# Nanobody design against a PVC group ACT domain

A phenylalanine on one strand of the target sits amid a mostly nonpolar patch, bordered by charged residues and a helix. The target is an ACT domain-containing protein from the PVC group, and the binder is a nanobody. All structures here are modeled rather than measured, so every effect on binding is a prediction.

Target sequence: MGSTLFFLYEDRPGVIGAIGRLLADAHINIEDMRNPHDRETNRSLAILKVNQQVSTEVMERIRTEITARAAFYIKF

Starting nanobody: EVQLVESGGGLVQAGESLRLSCAASGSKFEYYETGWYRQPPGKQREGVAAIIFMNLLVYAESVKGRFAISKANAKNTVYLQMNSLRPEDTAVYYCKVDTDNDAYWGQGTQVTVSS

In silico complex, binder last:
Amino acid sequence: MGSTLFFLYEDRPGVIGAIGRLLADAHINIEDMRNPHDRETNRSLAILKVNQQVSTEVMERIRTEITARAAFYIKF
Amino acid sequence: EVQLVESGGGLVQAGESLRLSCAASGSKFEYYETGWYRQPPGKQREGVAAIIFMNLLVYAESVKGRFAISKANAKNTVYLQMNSLRPEDTAVYYCKVDTDNDAYWGQGTQVTVSS
């Protein structure tokens, strides 16, 4: 079915673009996205609902590419 | 480097409860993002619950209302309370801690739920 992906990162330009490119390279479509920002820590959370299950390998590639502070995923 | 030690797994009957614990080394535990994954027999590892983005609690739909994640910063420990256990909850449960730019995994603890 699908998954919800969570990436916590230091807020900066280009992060959402990188996530999108890496998901596209894996042929994964983003069905919904939210991107709350915490001004006190200057961190943002990318919450992405995607149309298939995502492997730990794909999650780690994205985490590394965007230098995420945390990554988590669940199936829905 | 962070070292993680899980405990609390075991064999239980459907409907019963277990509480998993994951003790972490390190002095910055309150700033770490924490979570639990599980790997059912013959299946891919899947996320169960996490505390992220300060205090946002995230749960897999299949465990929502039955499982509760919490952490005790003074004890460097994250917990997973598992209530109303079902046979499909059978898996090796792993804690995970995210620090700065690294992720650390526990060795896993087996939870087996018989009908």

Numbering runs sequentially along each chain, not by an antibody scheme. At the start, binder Tyr37, Ala50 and Val58 surround that phenylalanine, target Phe72, while binder Arg45 and Gly47 hydrogen-bond through their backbones to target Tyr73. Each candidate changes the running best, initially this starting design.

## p.Phe53Leu + p.Ala103Gln

Due to p.Phe53Leu + p.Ala103Gln, the predicted interaction is undermined. In CDR2, leucine keeps target Leu8 and Leu45 but gives up the ring's contacts with Pro36, His37, Asp38 and Ser44. In CDR3, Gln103 hydrogen-bonds to target Glu60, while binder Asp98 and Asp102 lose their bonds to target Arg63. Either loss could matter.

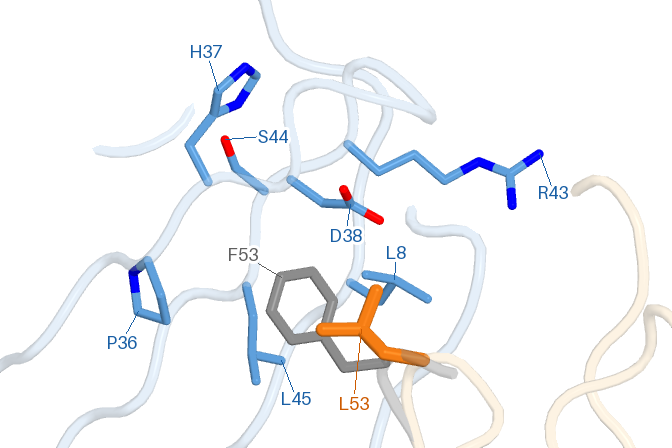
p.Phe53Leu near target Leu8 and Leu45, with the old side chain gray, the new one orange and target residues blue. These views use one predicted model apiece and draw its polar contacts as dashes; some don't hold up in repeat predictions, and the text doesn't count them.

## p.Ala50Tyr + p.Val58Tyr

Predicted binding, given p.Ala50Tyr + p.Val58Tyr, drops sharply, and no reliable pose emerges. Both original CDR2 side chains lie against target Phe72, with Val58 also touching Phe6, so the added rings may simply lack room.

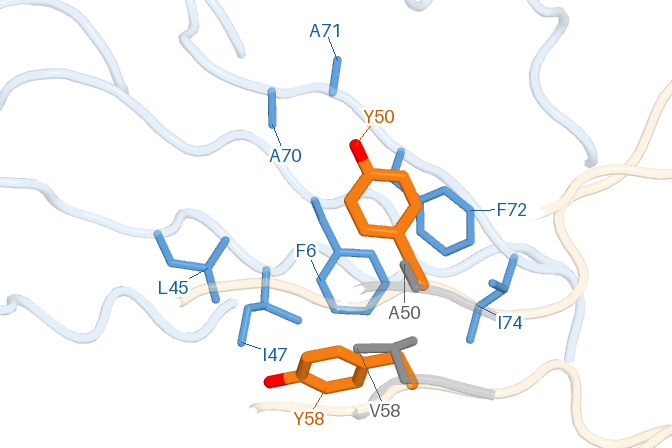
p.Ala50Tyr + p.Val58Tyr near target Phe6, Phe72 and Ile74.

## p.Asp98Asn + p.Asp100Thr

With p.Asp98Asn + p.Asp100Thr, the binder is expected to bind about as tightly. The neutral CDR3 residues forfeit salt bridges to target Arg63 and Arg69, and Asn98 only grazes Phe72. The binder adopts a different pose, which may mask the cost. The running best stands.

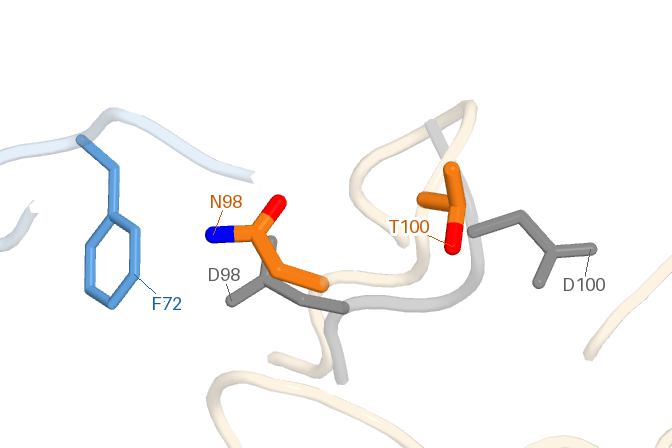
p.Asp98Asn + p.Asp100Thr with target Phe72, the old binder overlaid on the new pose.

## p.Glu33Arg + p.Asp102Asn

Of the running best and the p.Glu33Arg + p.Asp102Asn variant, the better predicted binder is the running best. In a different pose, CDR1 position 33 trades target Leu8 and Ala70 for Phe72, and position 102 loses its backbone hydrogen bond to Arg63. Added positive charge may suit this arginine-lined site poorly.

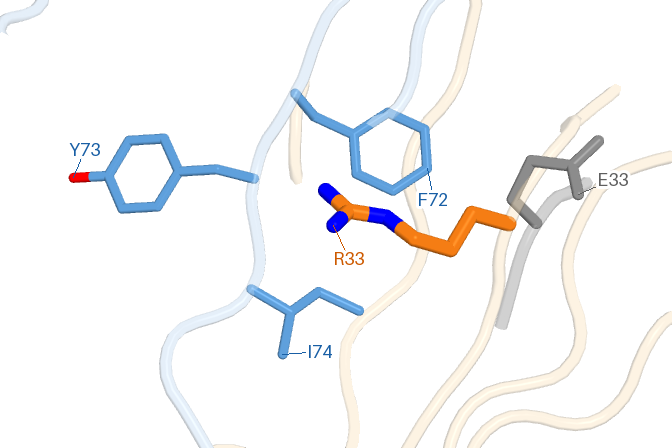
p.Glu33Arg near target Phe72, Tyr73 and Ile74, the old binder overlaid on the new pose.

## p.Tyr59Arg + p.Asp100Tyr

Next is p.Tyr59Arg + p.Asp100Tyr. Predicted affinity: much worsened, with no trustworthy pose. Binder Tyr59 only brushes target Ile74, whereas Asp100 forms a salt bridge with Arg69. An earlier candidate loses that bridge without penalty, so its loss is an incomplete explanation.

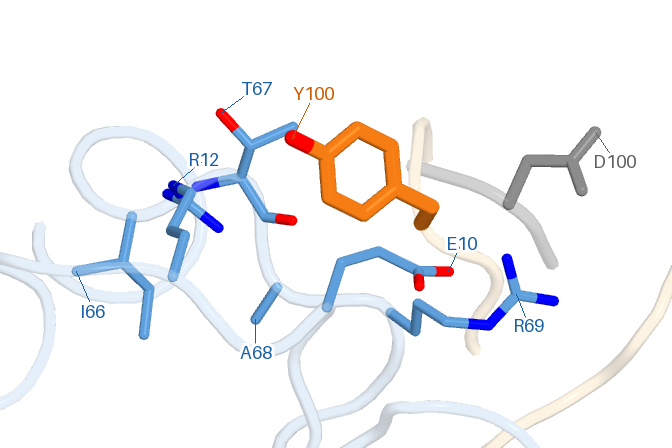
p.Asp100Tyr overlaid on the earlier pose, near target Glu10 and Arg69.

## p.Asp98Ser + p.Ala103Met

Due to p.Asp98Ser + p.Ala103Met, the modeled interaction is severely undermined, leaving the binder's placement uncertain. Serine removes the charge that pairs with target Arg63, and methionine adds bulk where alanine scarcely reaches that arginine. Their effects cannot be separated.

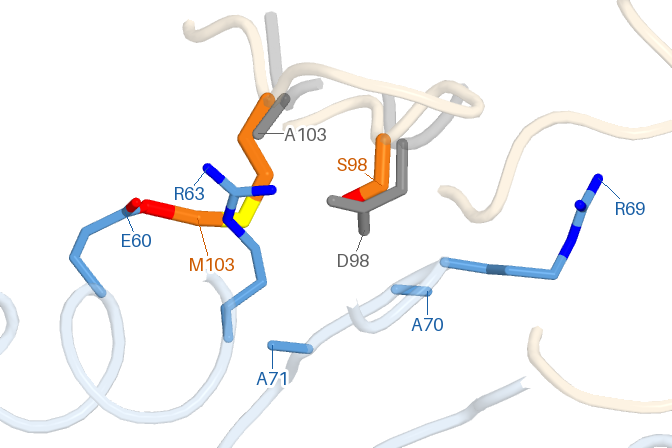
p.Asp98Ser + p.Ala103Met near target Glu60, Arg63 and Ala70.

## p.Tyr32Asp + p.Glu33Leu

Predicted binding, given p.Tyr32Asp + p.Glu33Leu, rises. Binder Tyr32 has no lasting contact, but aspartate forms salt bridges with target Arg43 and Arg69 and touches Leu8. Leu33 rests on target Ala70 and Phe72, replacing a charge on nonpolar ground. CDR1 now appears better matched, and this candidate becomes the running best.

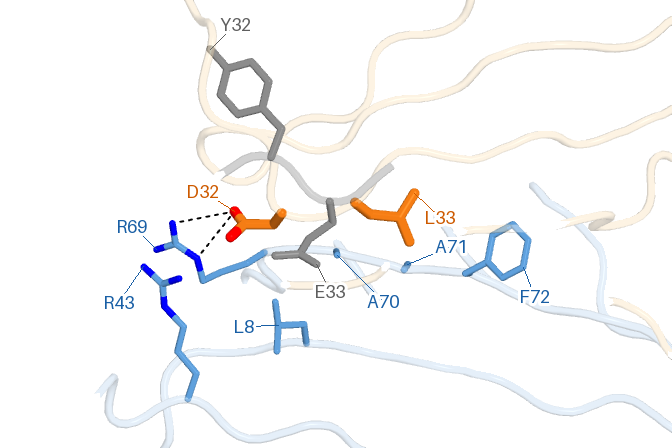
p.Tyr32Asp + p.Glu33Leu near target Arg43, Arg69, Ala70 and Phe72.

## p.Asp32Asn + p.Lys96Pro

With p.Asp32Asn + p.Lys96Pro, the binder is expected to bind far less tightly. Asparagine resembles aspartate in shape but lacks its charge, and the bridges to target Arg43 and Arg69 disappear. Proline removes binder Lys96's hydrogen bond to the target Ala71 backbone and may distort the base of CDR3.

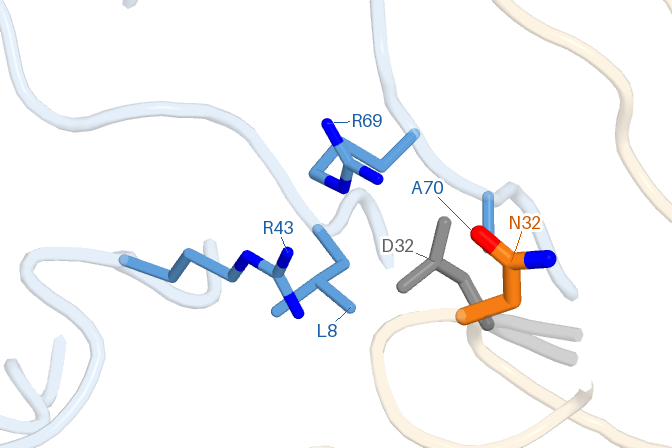
p.Asp32Asn near target Leu8, Arg43 and Arg69.

## p.Leu56Phe + p.Asn101Tyr

Of the running best and the p.Leu56Phe + p.Asn101Tyr variant, the better predicted binder is the variant. In CDR2, Phe56 covers target Phe6, Leu45 and Ile47, where leucine only skims Leu45. In CDR3, Tyr101 keeps the backbone bond to target Arg63 and extends from Thr67 across Ala68 and Arg69, hydrogen-bonding to the latter. The rings plausibly fill unused surface, and both carry forward.

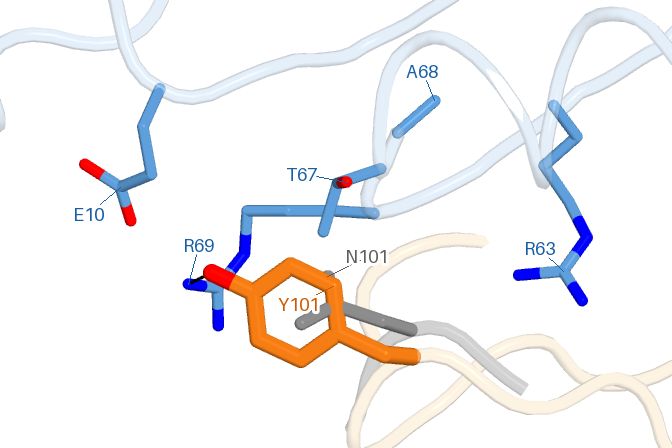
p.Asn101Tyr near target Arg63, Thr67, Ala68 and Arg69.

## p.Phe53Gly + p.Met54Lys

Next is p.Phe53Gly + p.Met54Lys. Predicted affinity: improved. Glycine surrenders the ring's contacts with target Thr41 and Arg43 and hardly reaches Leu8, while position 54 has no consistent partner before or after. The contacts do not explain the gain, though glycine might relax CDR2. This is the new running best.

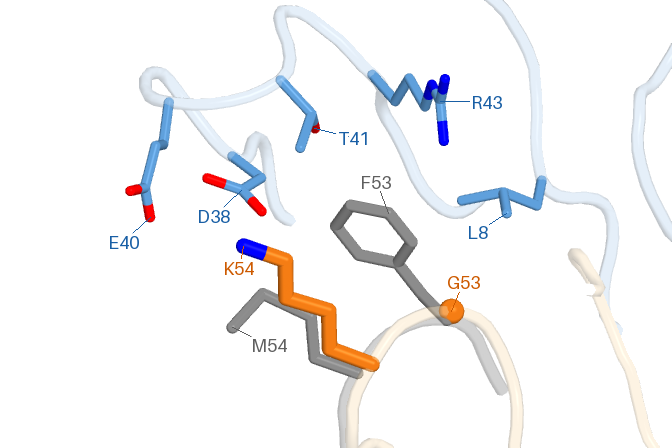
p.Phe53Gly + p.Met54Lys near target Leu8, Asp38, Thr41 and Arg43.

## p.Val58Met + p.Tyr101Leu

Due to p.Val58Met + p.Tyr101Leu, the predicted interaction is greatly undermined. Methionine keeps target Phe6 but loses Phe72 and Ile74, and Leu101 leaves Arg63 and the stretch from Thr67 to Arg69. Renewed bonds from binder Asp98 and Asp102 to target Arg63 apparently cannot compensate.

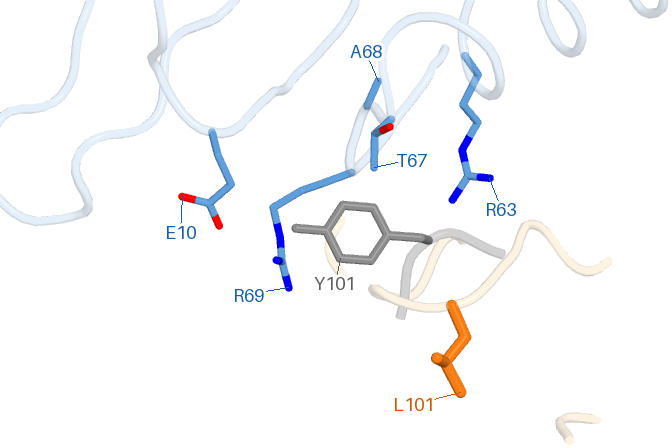
p.Tyr101Leu near target Arg63, Thr67, Ala68 and Arg69.

## p.Val58Trp + p.Asp98Gln

Predicted binding, given p.Val58Trp + p.Asp98Gln, drops steeply. Tryptophan reaches target Phe76 but leaves Phe72, and Gln98 loses the hydrogen bond to the Ala71 backbone. The pose shifts, separating binder Asp32 from target Arg43 and binder Tyr37 from target Phe72. Bulk at 58 may be pushing the binder aside.

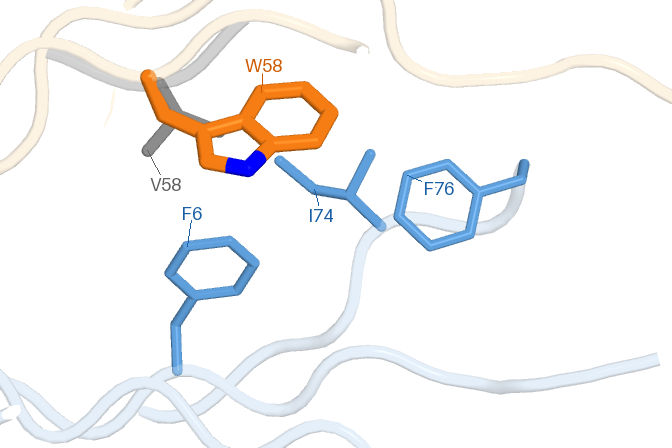
p.Val58Trp near target Phe6, Ile74 and Phe76, the old binder overlaid on the new pose.

## p.Lys96Arg + p.Tyr101Lys

With p.Lys96Arg + p.Tyr101Lys, the binder is expected to bind about as tightly. Arg96 retains lysine's salt bridge to target Glu60 but loses the Ala71 bond and nears the like-charged Arg63. Lys101 abandons the tyrosine's contacts. New bonds from binder Asp98, Thr99 and Asp102 to target Arg63 may offset this. Neither change is kept.

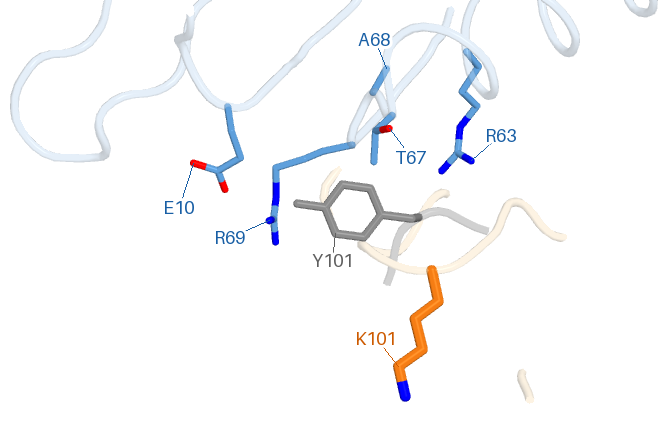
p.Tyr101Lys near target Glu10, Arg63 and Arg69.

## p.Leu33Ser + p.Tyr59Phe

Of the running best and the p.Leu33Ser + p.Tyr59Phe variant, neither is clearly the better predicted binder, so the running best stays. Serine loses target Phe72 and only grazes Ala70, and either ring at 59 just brushes Ile74. Binder Asp102 gains a salt bridge to target Arg63. Leucine's contacts therefore seem dispensable here.

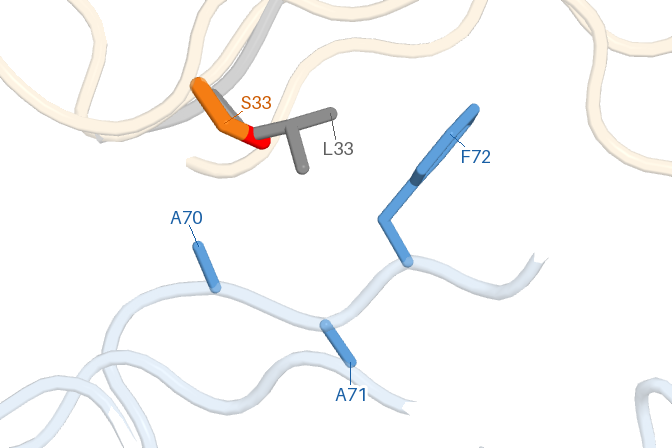
p.Leu33Ser near target Ala70, Ala71 and Phe72.

## p.Leu33Trp + p.Lys54Arg

Next is p.Leu33Trp + p.Lys54Arg. Predicted affinity: much worsened. Tryptophan still meets target Ala70 and Phe72, and Arg54 gains a salt bridge to Asp38. However, binder Gly47 loses its backbone bond to target Tyr73, and binder Ala60 leaves target Ile74. The large ring may pry the framework away.

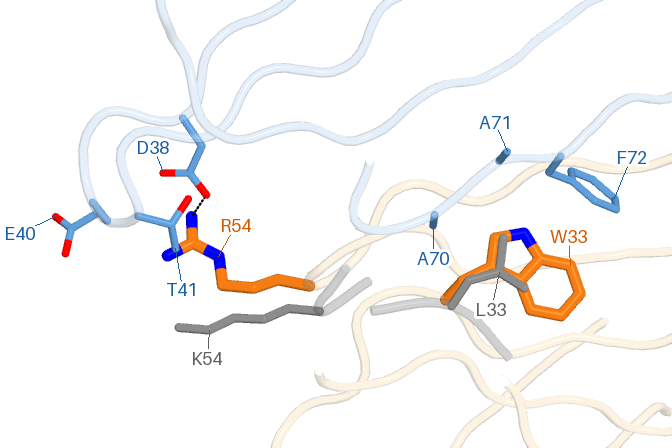
p.Leu33Trp + p.Lys54Arg near target Asp38, Ala70 and Phe72.

## p.Leu33Trp + p.Asp102Trp

Due to p.Leu33Trp + p.Asp102Trp, the predicted interaction is badly undermined, with no dependable pose. Binder Asp102 has only marginal contact with target Arg63 to lose. Suspicion falls again on crowding by Trp33 at target Ala70 and Phe72, although that change is never tested alone.

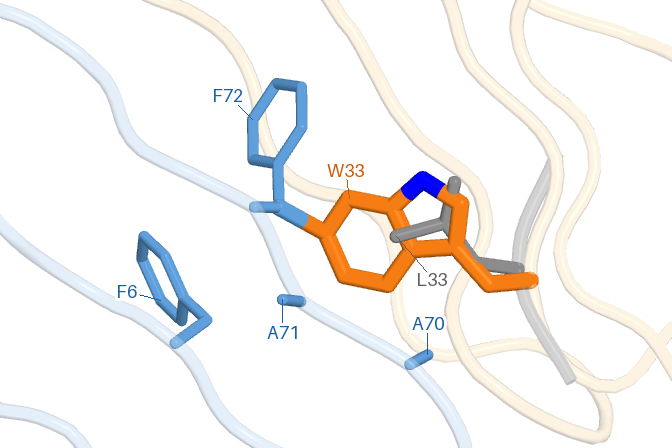
p.Leu33Trp near target Phe6, Ala70 and Phe72.

## p.Ile52Arg + p.Ala103Asp

Predicted binding, given p.Ile52Arg + p.Ala103Asp, drops heavily, and the pose is unresolved. Binder Ile52 nestles among target Phe6, Leu8 and Leu45, probably a costly place to bury a charge. Asp103 also brings an acid to a position near target Glu60.

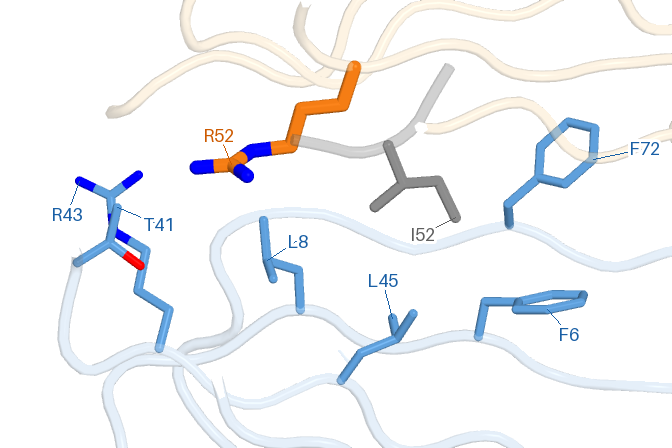
p.Ile52Arg overlaid on the earlier pose, near target Phe6, Leu8 and Leu45.

## p.Tyr59Phe + p.Tyr101Phe

With p.Tyr59Phe + p.Tyr101Phe, the binder is expected to bind about as tightly. Phe101 preserves the backbone bond to target Arg63 and the contacts from Thr67 to Arg69, while Phe59 remains peripheral to Ile74. Neither hydroxyl seems necessary, and the running best is unchanged.

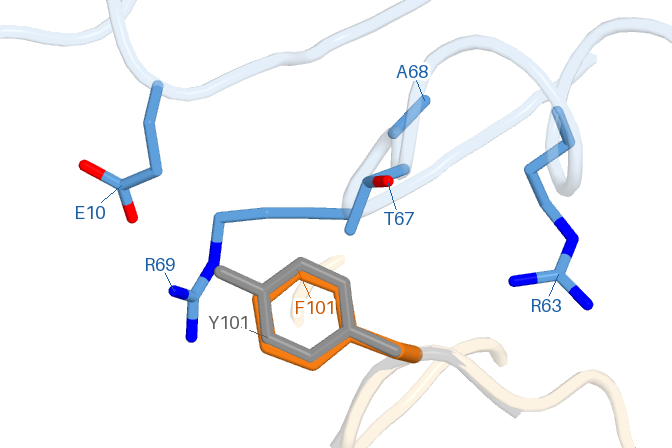
p.Tyr101Phe near target Arg63, Thr67, Ala68 and Arg69.

## The best design and what the target wants

The best design carries p.Tyr32Asp + p.Glu33Leu + p.Phe53Gly + p.Met54Lys + p.Leu56Phe + p.Asn101Tyr. It is predicted to bind far better than the start, with a confidently modeled interface.

Final nanobody: EVQLVESGGGLVQAGESLRLSCAASGSKFEYDLTGWYRQPPGKQREGVAAIIGKNFLVYAESVKGRFAISKANAKNTVYLQMNSLRPEDTAVYYCKVDTDYDAYWGQGTQVTVSS

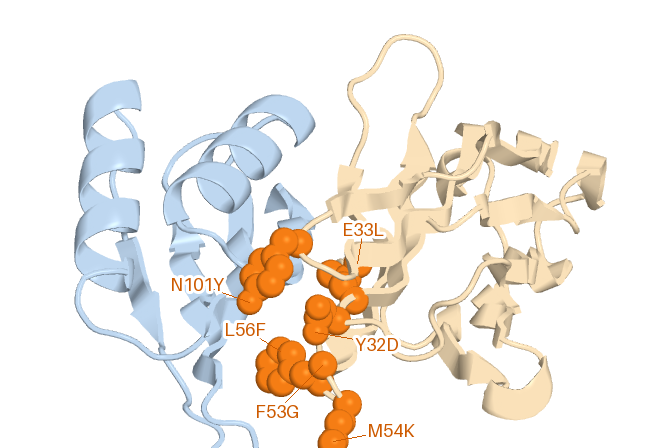
The final complex, with the target pale blue, the binder pale orange and side chains that differ from the start as orange spheres.

The predictions favor a close nonpolar fit over target Phe6, Leu8, Leu45, Phe72 and Ile74, supplied by binder Tyr37, Ala50, Ile52, Phe56 and Val58. Alongside it, they favor preserving the framework's backbone bonds to target Tyr73 and the salt bridge from binder Glu46 to target Lys75.

At the rim, they favor an acid at binder position 32 for target Arg43 and Arg69, a base at 96 for target Glu60, and Asp98 bonding to the target Ala71 backbone. Either tyrosine or phenylalanine serves at 101, though lysine is tolerated alongside Arg96. Position 33 accepts leucine or serine, and Gly53 with Lys54 is favored for unclear reasons.

They disfavor tryptophan at 33, larger residues at 50 and 58, arginine at 52 and proline at 96. Because every candidate pairs its changes, these single-position preferences remain inferences.